# Antibody Fv design against a Bacillota nucleotidyltransferase

This site on a Bacillota nucleotidyltransferase posed a problem of mixed chemistry: its largely helical surface set hydrophobic side chains among arginines, lysine and acidic residues. An antibody Fv had to cover the nonpolar parts while accommodating charges of both signs. All structures and binding changes here were computed, not measured.

Target sequence: MSEAKLRQSVASLGRALGRLDEALREPDTNPLAIDGTIQRFEFAIELLWKTLKRVLEHEGIQTRTPREALREAYQAGW

Starting Fv: VH: EVQLVQSGAEVKKPGESLKISCKGSGYSFADYGISWVRQMPGKGLEWMGFIFLVLDETNYAPSFQGQVTISADKSISTAYLQWSSLKASDTAMYYCARDRFIGFVRALDSWGQGTLVTVSS VL: DIQMTQSPSSLSASVGDRVTITCRASQSIDDYLAWYQQKPGKAPKLLIYAASSLQSGVPSRFSGSGSGTDFTLTISSLQPEDFATYYCQQSFDESLTFGQGTKVEIK

Structure prediction before any mutation:
Amino acid sequence: MSEAKLRQSVASLGRALGRLDEALREPDTNPLAIDGTIQRFEFAIELLWKTLKRVLEHEGIQTRTPREALREAYQAGW
Amino acid sequence: EVQLVQSGAEVKKPGESLKISCKGSGYSFADYGISWVRQMPGKGLEWMGFIFLVLDETNYAPSFQGQVTISADKSISTAYLQWSSLKASDTAMYYCARDRFIGFVRALDSWGQGTLVTVSS
Amino acid sequence: DIQMTQSPSSLSASVGDRVTITCRASQSIDDYLAWYQQKPGKAPKLLIYAASSLQSGVPSRFSGSGSGTDFTLTISSLQPEDFATYYCQQSFDESLTFGQGTKVEIK
Repeated sequence: MSEAKLRQSVASLGRALGRLDEALREPDTNPLAIDGTIQRFEFAIELLWKTLKRVLEHEGIQTRTPREALREAYQAGW
Repeated sequence: EVQLVQSGAEVKKPGESLKISCKGSGYSFADYGISWVRQMPGKGLEWMGFIFLVLDETNYAPSFQGQVTISADKSISTAYLQWSSLKASDTAMYYCARDRFIGFVRALDSWGQGTLVTVSS
Repeated sequence: DIQMTQSPSSLSASVGDRVTITCRASQSIDDYLAWYQQKPGKAPKLLIYAASSLQSGVPSRFSGSGSGTDFTLTISSLQPEDFATYYCQQSFDESLTFGQGTKVEIK
């Protein structure tokens, strides 16, 4: 994993969080909008764990699950 | 009701270009992904790639990278799959499917009816 | 890419039989596995997601089990409408991959 790819992953996470924030500011009277907001949340969590995995792999730590990735990041002092 | 409706069957010659479409309705189109899946005659399913509409990002299976272009127009809730120059080996059924998370696990939970593409001399 | 291998490639069974299809991943994929049914001339249909969770509207005779590398789809009592090809699919990786399919024929 190159440093450029890692920075791209962090940038994508930032954009995903921005899009989630946009959805959360919308009126919640529409069931389709609520379902869409849940999708943005689940995508943001996916990007978070994958970004953590890439950072940990850059530091030589292999991970395979979201829980394992979060645990390794905690143990590494993040 | 979630629906994905694909454009009609195509009969083409090698070297011709083609763009097929997939229109979503009954859900918030721009918040989901669209995957494209190829099925060659008598064969299994092959994931070609997807577009993640929240970020306008595409990802291709390695064997399809550079072979097709996946795109979308969110204003009309439509995704596209296109070839610049068709080959006879592109003869197949092409499905679009809604690519979503269900409890943090991806699945293709709603499928279009398929577009048959026939490429022959 | 993560390779998904199904067995058997095909099988024949009678109405009422218990049918088991297996899927093996080339590496651990936790529970990031889905099962699809495809009838001739039709689009695939999602049956099972997250290895064992039944999709809405799918009959309860279908069940999924497994985690890691070995997964099973079970049809507890085969019905005539279950004549189809079944595919597993991993979603652990960014690139999705399907198994090669298992054709179920009614005797």

HC and LC mark the binder's heavy and light chains, and unprefixed residues belong to the target. Numbering is sequential along each chain. Every trial was made on, and compared with, the best design so far, called the parent.

## Trial 1: HC S28D, D31S, Y32T and F101Y

These four replacements underperformed in silico. In the parent, HC Asp31 formed a salt bridge with Arg40, HC Tyr32 lay against Gln39, and HC Phe101 covered Glu42, Phe43 and Glu46. Serine could not keep that charge pair, a possible cost, but the variant's placement was too uncertain to interpret.

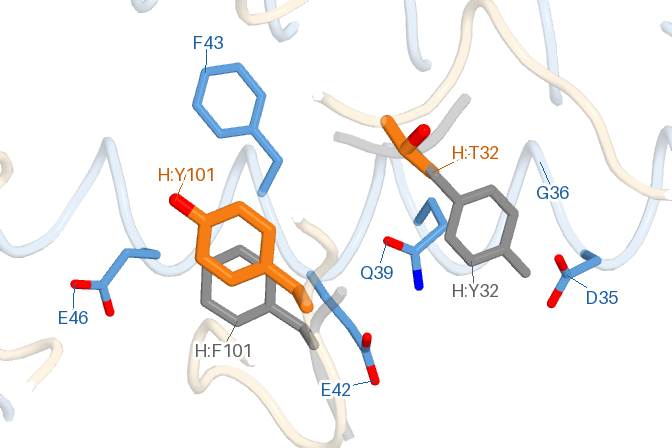
HC F101Y and Y32T near Gln39, Glu42, Phe43 and Glu46, with old side chains gray, new ones orange and target residues blue. The close-ups each come from a single predicted structure, whose polar contacts are dashed; only those that persist from model to model count as bonds in the text.

## Trial 2: HC F52N and LC F92L

The pair gave a better predicted binder and became the parent. HC Asn52 kept the phenylalanine's contact with Phe43, while LC residue 92 moved from Arg64 to Trp49 and Thr65. HC Val54 also reached Phe43, LC Asp30 paired with Arg67, and LC Glu94 switched its salt bridge from Arg54 to Lys50. Shedding two bulky rings may have let the loops settle closer.

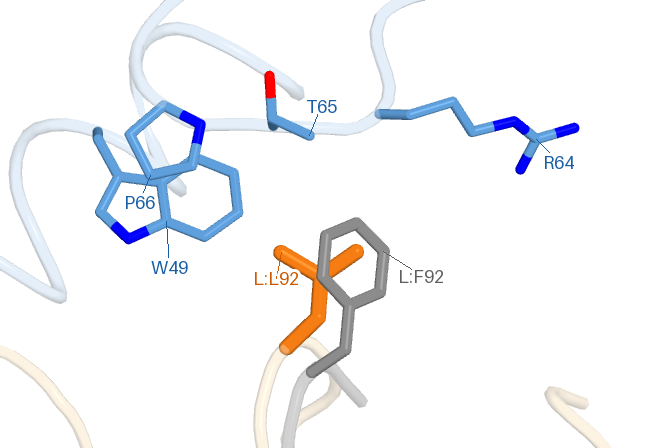
LC F92L beside Trp49, Arg64 and Thr65.

## Trial 3: HC Y32D, R100K, G103R and LC E94Q

This set was computed to be unfavorable. HC Lys100 gained a salt bridge with Asp35, but HC Asp32 gave up packing on Gln39 and put a negative charge near that same aspartate. HC Arg103 lost the glycine's backbone hydrogen bond to Glu42, and neutral LC Gln94 lost the Lys50 bridge. The losses apparently outweighed one new ion pair.

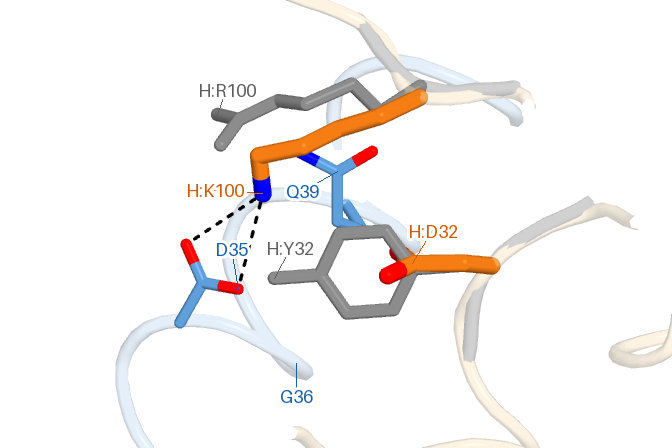
HC Y32D and R100K near Asp35 and Gln39.

## Trial 4: HC R100N, G103A, V105N and LC Y32F

The variant was a far poorer predicted binder. The parent had set HC Arg100 against Gln39, LC Tyr32 against Pro66, and the HC Gly103 backbone in a hydrogen bond with Glu42. Glycine permits backbone shapes that alanine disfavors, but no reliable binding geometry emerged to test that explanation.

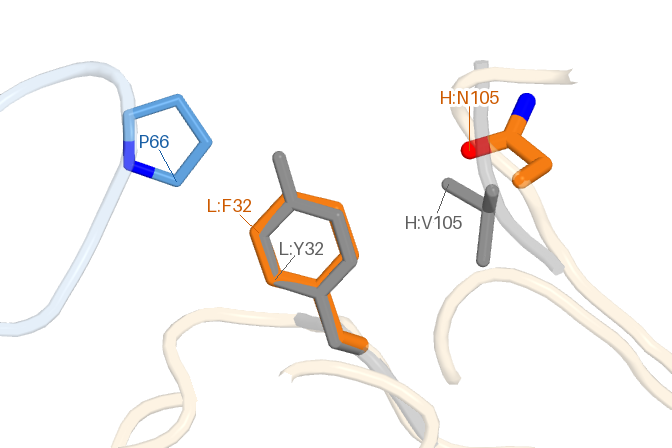
LC Y32F and HC V105N with Pro66, the variant overlaid on the parent's pose.

## Trial 5: HC D31E and F104R

Together these underperformed the parent in silico. HC Glu31 preserved the Arg40 salt bridge. HC Arg104, however, only grazed Glu42, where phenylalanine had made a backbone hydrogen bond and packed across Phe41, Glu42 and Ile45. The HC Gly103 hydrogen bond also disappeared. A charged side chain probably suited this hydrophobic patch poorly, despite the adjacent acid.

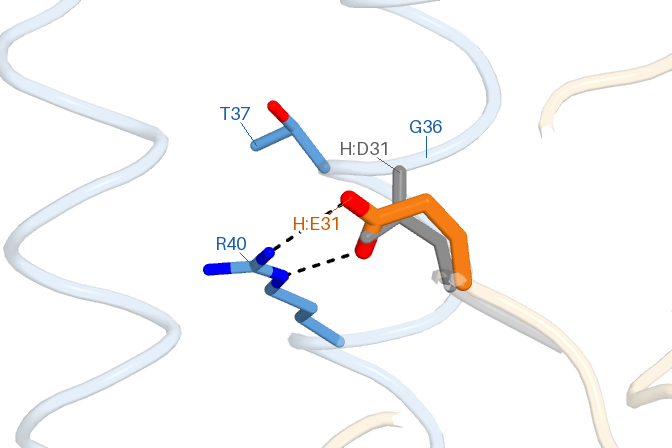
HC D31E beside Gly36 and Arg40.

## Trial 6: HC G26N, D31N, Y32K and LC E94L

The combination was computed to be strongly unfavorable. It removed the acids that paired with Arg40 and Lys50, at HC 31 and LC 94 respectively, along with the HC Tyr32 ring on Gln39. Losing both ion pairs may have mattered, although the variant could not be placed with confidence.

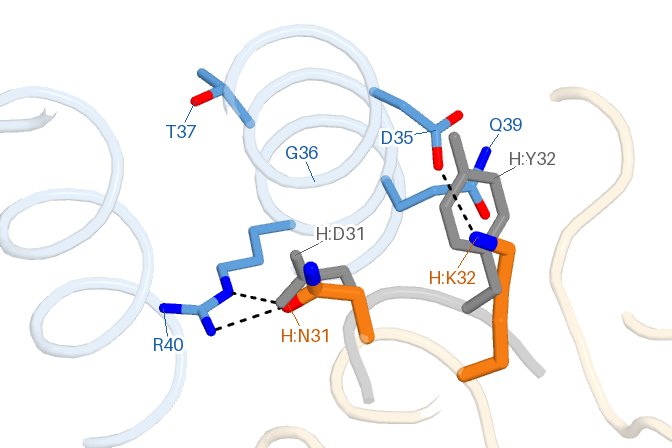
HC D31N and Y32K near Asp35, Gln39 and Arg40.

## Trial 7: HC V54I and L55I

The double replacement outperformed the parent in silico and was carried forward. HC Ile54 retained the backbone hydrogen bond to Arg19 and the packing against Arg19, Arg40 and Phe43. HC Ile55, like leucine, touched Ser12, Arg15, Ala16 and Phe43. Unchanged partners left the gain unexplained, though isoleucine may have fitted the space between helices more snugly.

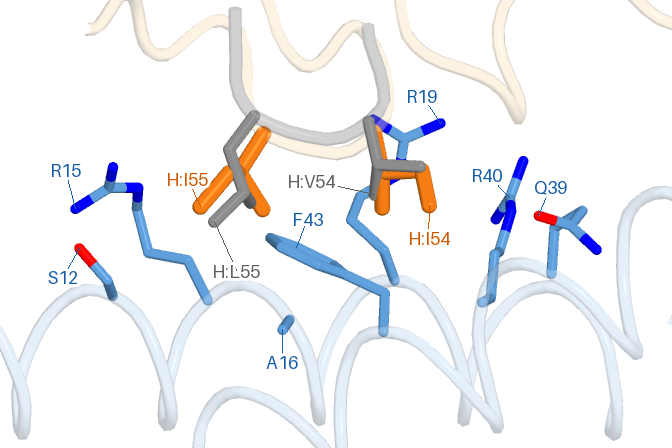
HC V54I and L55I among Arg15, Ala16, Arg19, Arg40 and Phe43.

## Trial 8: HC R100I and LC Y32E

A poorer predicted binder resulted. HC residue 100 only brushed Gln39 before and after. LC Glu32 surrendered the tyrosine's contact with Pro66 and approached Glu46, while HC Arg106 came close to Lys50. These two like-charge encounters plausibly cost more than a regained bridge between LC Glu94 and Arg54 supplied.

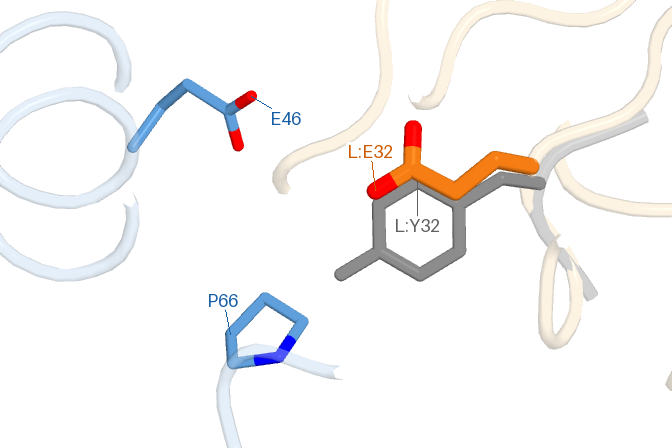
LC Y32E near Glu46 and Pro66.

## Trial 9: HC E57L, I102L and LC Y32R, E94W

This set was computed to be favorable and became the parent. LC Glu94 had by then only skimmed Lys50 and Arg54, whereas tryptophan spread over Phe43, Glu46, Leu47 and Lys50. HC Leu57 traded polar bonds with Ser12 and Arg15 for packing on Phe43, and HC Ile55 gained a backbone hydrogen bond to Arg15.

LC Arg32 left Pro66 and paired with Glu46, albeit near Lys50, while HC residue 102 stayed marginal. Fuller burial of Phe43 seemed a likely benefit, but no replacement was tested alone.

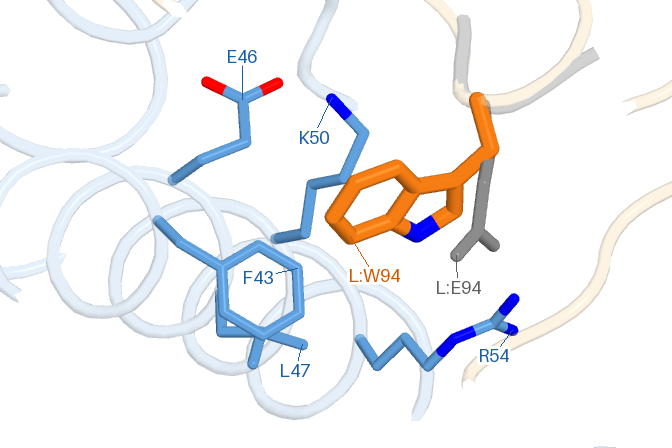
LC E94W with Phe43, Glu46, Leu47 and Lys50.

## Trial 10: HC I54Q, I55A, F101Y and LC W94E

The variant underperformed heavily in silico. HC Gln54 stopped packing on Arg19, and the short HC Ala55 no longer packed on Arg15 or Ala16. HC Tyr101 kept the phenylalanine's partners. LC Glu94 exchanged the tryptophan's broad footprint for salt bridges with Lys5 and Arg54. Even with another bridge, from HC Asp56 to Arg19, ion pairs evidently failed to make up for lost packing.

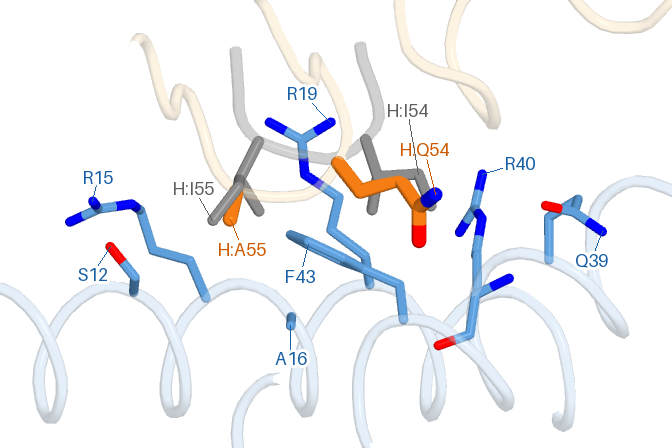
HC I54Q and I55A near Arg15, Ala16, Arg19 and Phe43.

## Trial 11: HC N52I, I55L and LC W94E, S95P

These changes made a much poorer predicted binder. HC Ile52 still touched Phe43, but HC Leu57 lost it, and HC Leu55 lost Ser12. Neither LC Glu94 nor LC Pro95 held a lasting target contact, so the tryptophan's packing went unreplaced. Thinner coverage of Phe43 probably contributed.

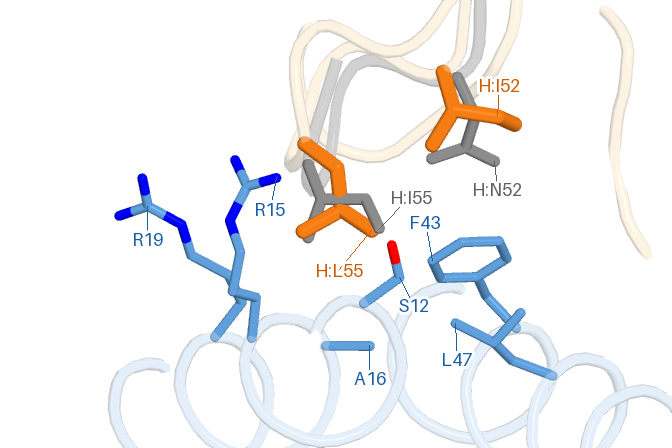
HC N52I and I55L near Ser12, Arg15 and Phe43.

## Trial 12: HC I54W and F104H

The pair was computed to be highly unfavorable. HC Trp54 added Ala16, Leu20 and Ala44 to the isoleucine's contacts, but its neighbor HC Ile55 stopped packing on Ser12 and Arg15, suggesting crowding. The more polar HC His104 lost the Phe41 and Ile45 packing and the backbone hydrogen bond to Glu42. Either replacement could have been costly.

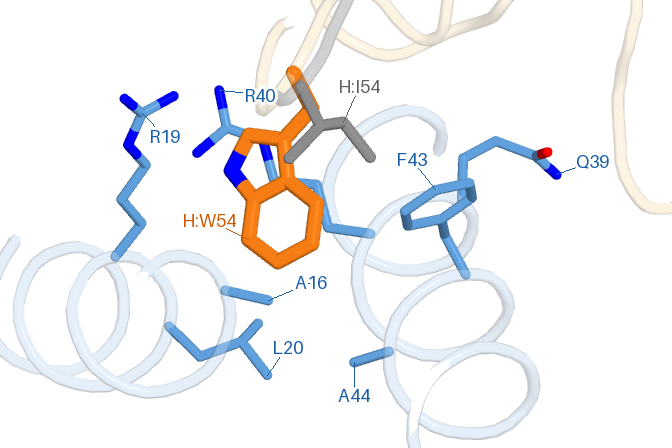
HC I54W among Ala16, Arg19, Leu20, Phe43 and Ala44.

## Trial 13: HC F101Y and LC R32Y

Predicted binding was essentially unchanged, and the parent stayed. HC Tyr101 kept the ring contacts and the backbone hydrogen bond to Gln39, adding a hydrogen bond to Glu46. LC Tyr32 returned to Pro66, giving up both the arginine's attraction to Glu46 and its proximity to Lys50. The effects may have been small or may have cancelled.

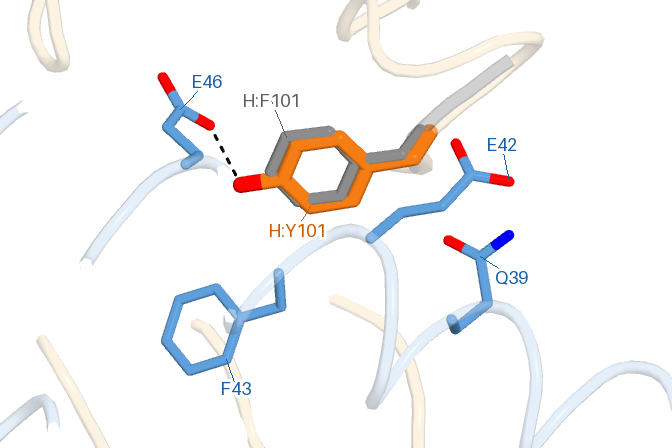
HC F101Y with Gln39, Glu42, Phe43 and Glu46.

## Trial 14: HC N52I and L108M

In silico, this variant underperformed by a wide margin. HC Asn52 had touched Phe43, while HC Leu108 had no persistent target contact. No dependable complex was obtained, leaving the cause open. Isoleucine at HC 52 had also accompanied a large drop in trial 11, hinting that its branched shape fitted poorly there.

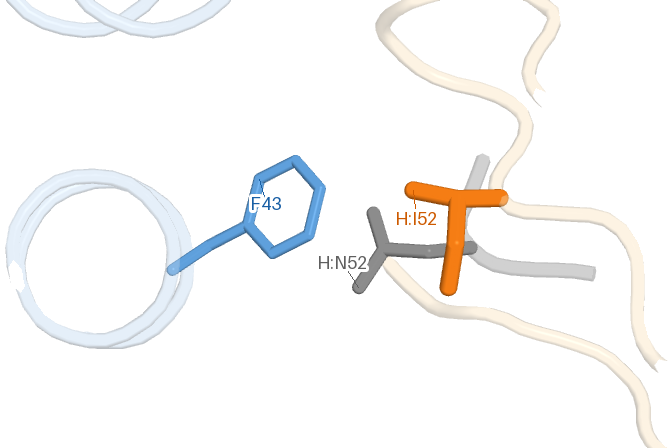
HC N52I beside Phe43.

## Trial 15: HC Y32L, F104I and LC R32G, W94H

The result was a poorer predicted binder. HC Leu32 maintained contact with Gln39, but HC Ile104 left Phe41, Glu42 and Ile45 for Pro66. LC Gly32 lost the Glu46 bridge, and LC His94 retained only Lys50 of the tryptophan's partners. HC Arg100 newly paired with Asp35, which apparently could not offset the loss of two large aromatic surfaces.

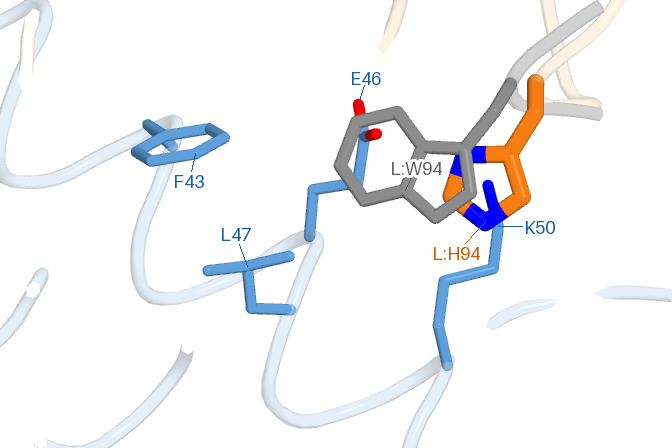
LC W94H near Phe43, Glu46, Leu47 and Lys50.

## Trial 16: HC S28F and I55W

These two replacements were computed to be very unfavorable. HC Phe28 packed on Leu32 and Ala33, where serine had hardly reached, and HC Tyr32 and HC Arg100 engaged Asp35. HC Trp55, though, lost Ser12 and the backbone hydrogen bond to Arg15, and HC Leu57 left Phe43. The large ring may have disturbed a closely fitted loop.

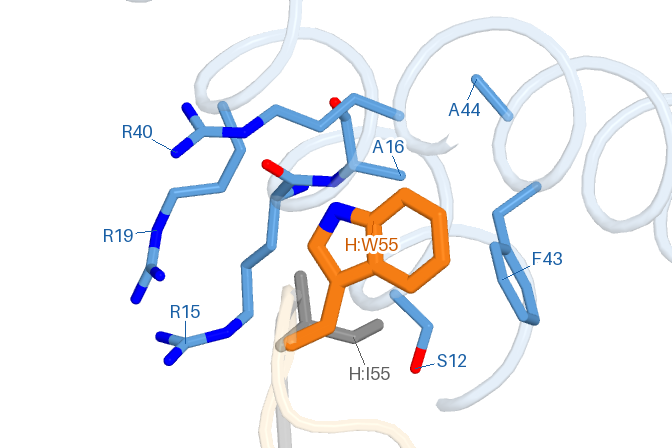
HC I55W near Ser12, Arg15, Ala16 and Phe43.

## Trial 17: HC G26Q and I54W

The variant greatly underperformed its parent in silico. HC residue 26 remained at the fringe, near Leu32. HC Trp54 again reached Ala16 and Leu20, and HC Ile55 again lost Ser12. The resemblance to trial 12 suggested that tryptophan was too bulky here, although replacing the glycine could also have contributed.

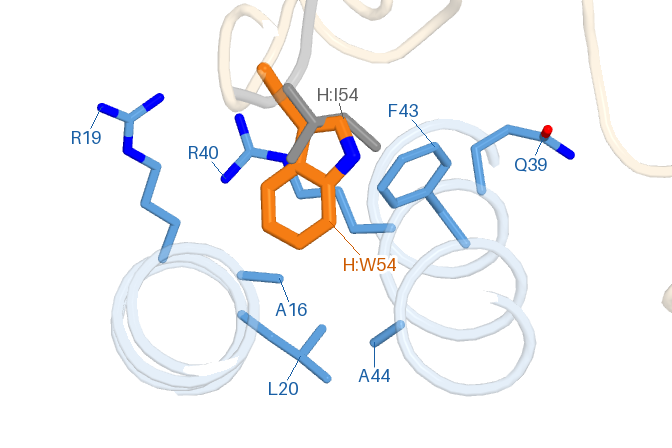
HC I54W with Ala16, Arg19, Leu20, Arg40 and Phe43.

## Trial 18: LC S91T and L92I

The pair was computed to be about neutral and was not kept. LC residue 91 made no stable target contact in either form. LC Ile92 preserved the leucine's packing on Trp49 and backbone hydrogen bond to Lys50, and added Thr65. LC Arg32 lost both its Glu46 bridge and its proximity to Lys50. Either aliphatic shape appeared acceptable at LC 92.

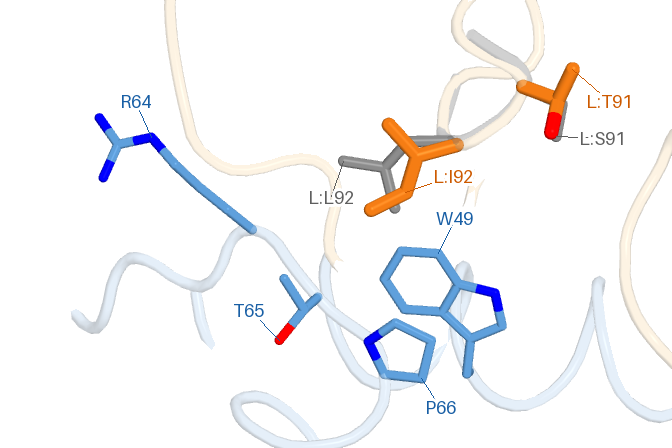
LC S91T and L92I near Trp49 and Thr65.

## The final design

The best design came from trial 9 and carried HC F52N, V54I, L55I, E57L and I102L with LC Y32R, F92L and E94W. It was a far better predicted binder than the start, with moderate confidence in its modelled interface.

Final Fv: VH: EVQLVQSGAEVKKPGESLKISCKGSGYSFADYGISWVRQMPGKGLEWMGFINLIIDLTNYAPSFQGQVTISADKSISTAYLQWSSLKASDTAMYYCARDRFLGFVRALDSWGQGTLVTVSS VL: DIQMTQSPSSLSASVGDRVTITCRASQSIDDRLAWYQQKPGKAPKLLIYAASSLQSGVPSRFSGSGSGTDFTLTISSLQPEDFATYYCQQSLDWSLTFGQGTKVEIK

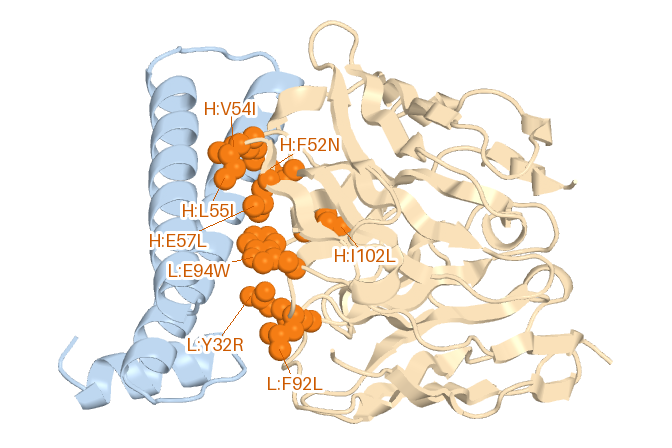
The final complex, with the target pale blue, the binder pale orange and side chains differing from the start as orange spheres.

## What the target wanted from a binder

The predictions favored close, mostly hydrophobic packing around Phe43: isoleucines at HC 54 and 55, leucine at HC 57, an aromatic ring at HC 101 and tryptophan at LC 94, with compact asparagine at HC 52. They also favored phenylalanine at HC 104 against Phe41 and Ile45, and a medium-sized aliphatic residue at LC 92 against Trp49.

Polar support came from backbone hydrogen bonds to Arg15, Arg19, Gln39, Glu42 and Lys50, including one from HC Gly103. HC Asp31 paired with Arg40, and LC Asp30 with Arg67. Arginine and tyrosine both appeared workable at LC 32.

The predictions disfavored designs with tryptophan at HC 54 or 55, isoleucine at HC 52, acids facing Asp35 or Glu46, or loss of HC Phe104 or LC Trp94. Because replacements always came in groups, these preferences remained inferences, best supported where a pattern recurred.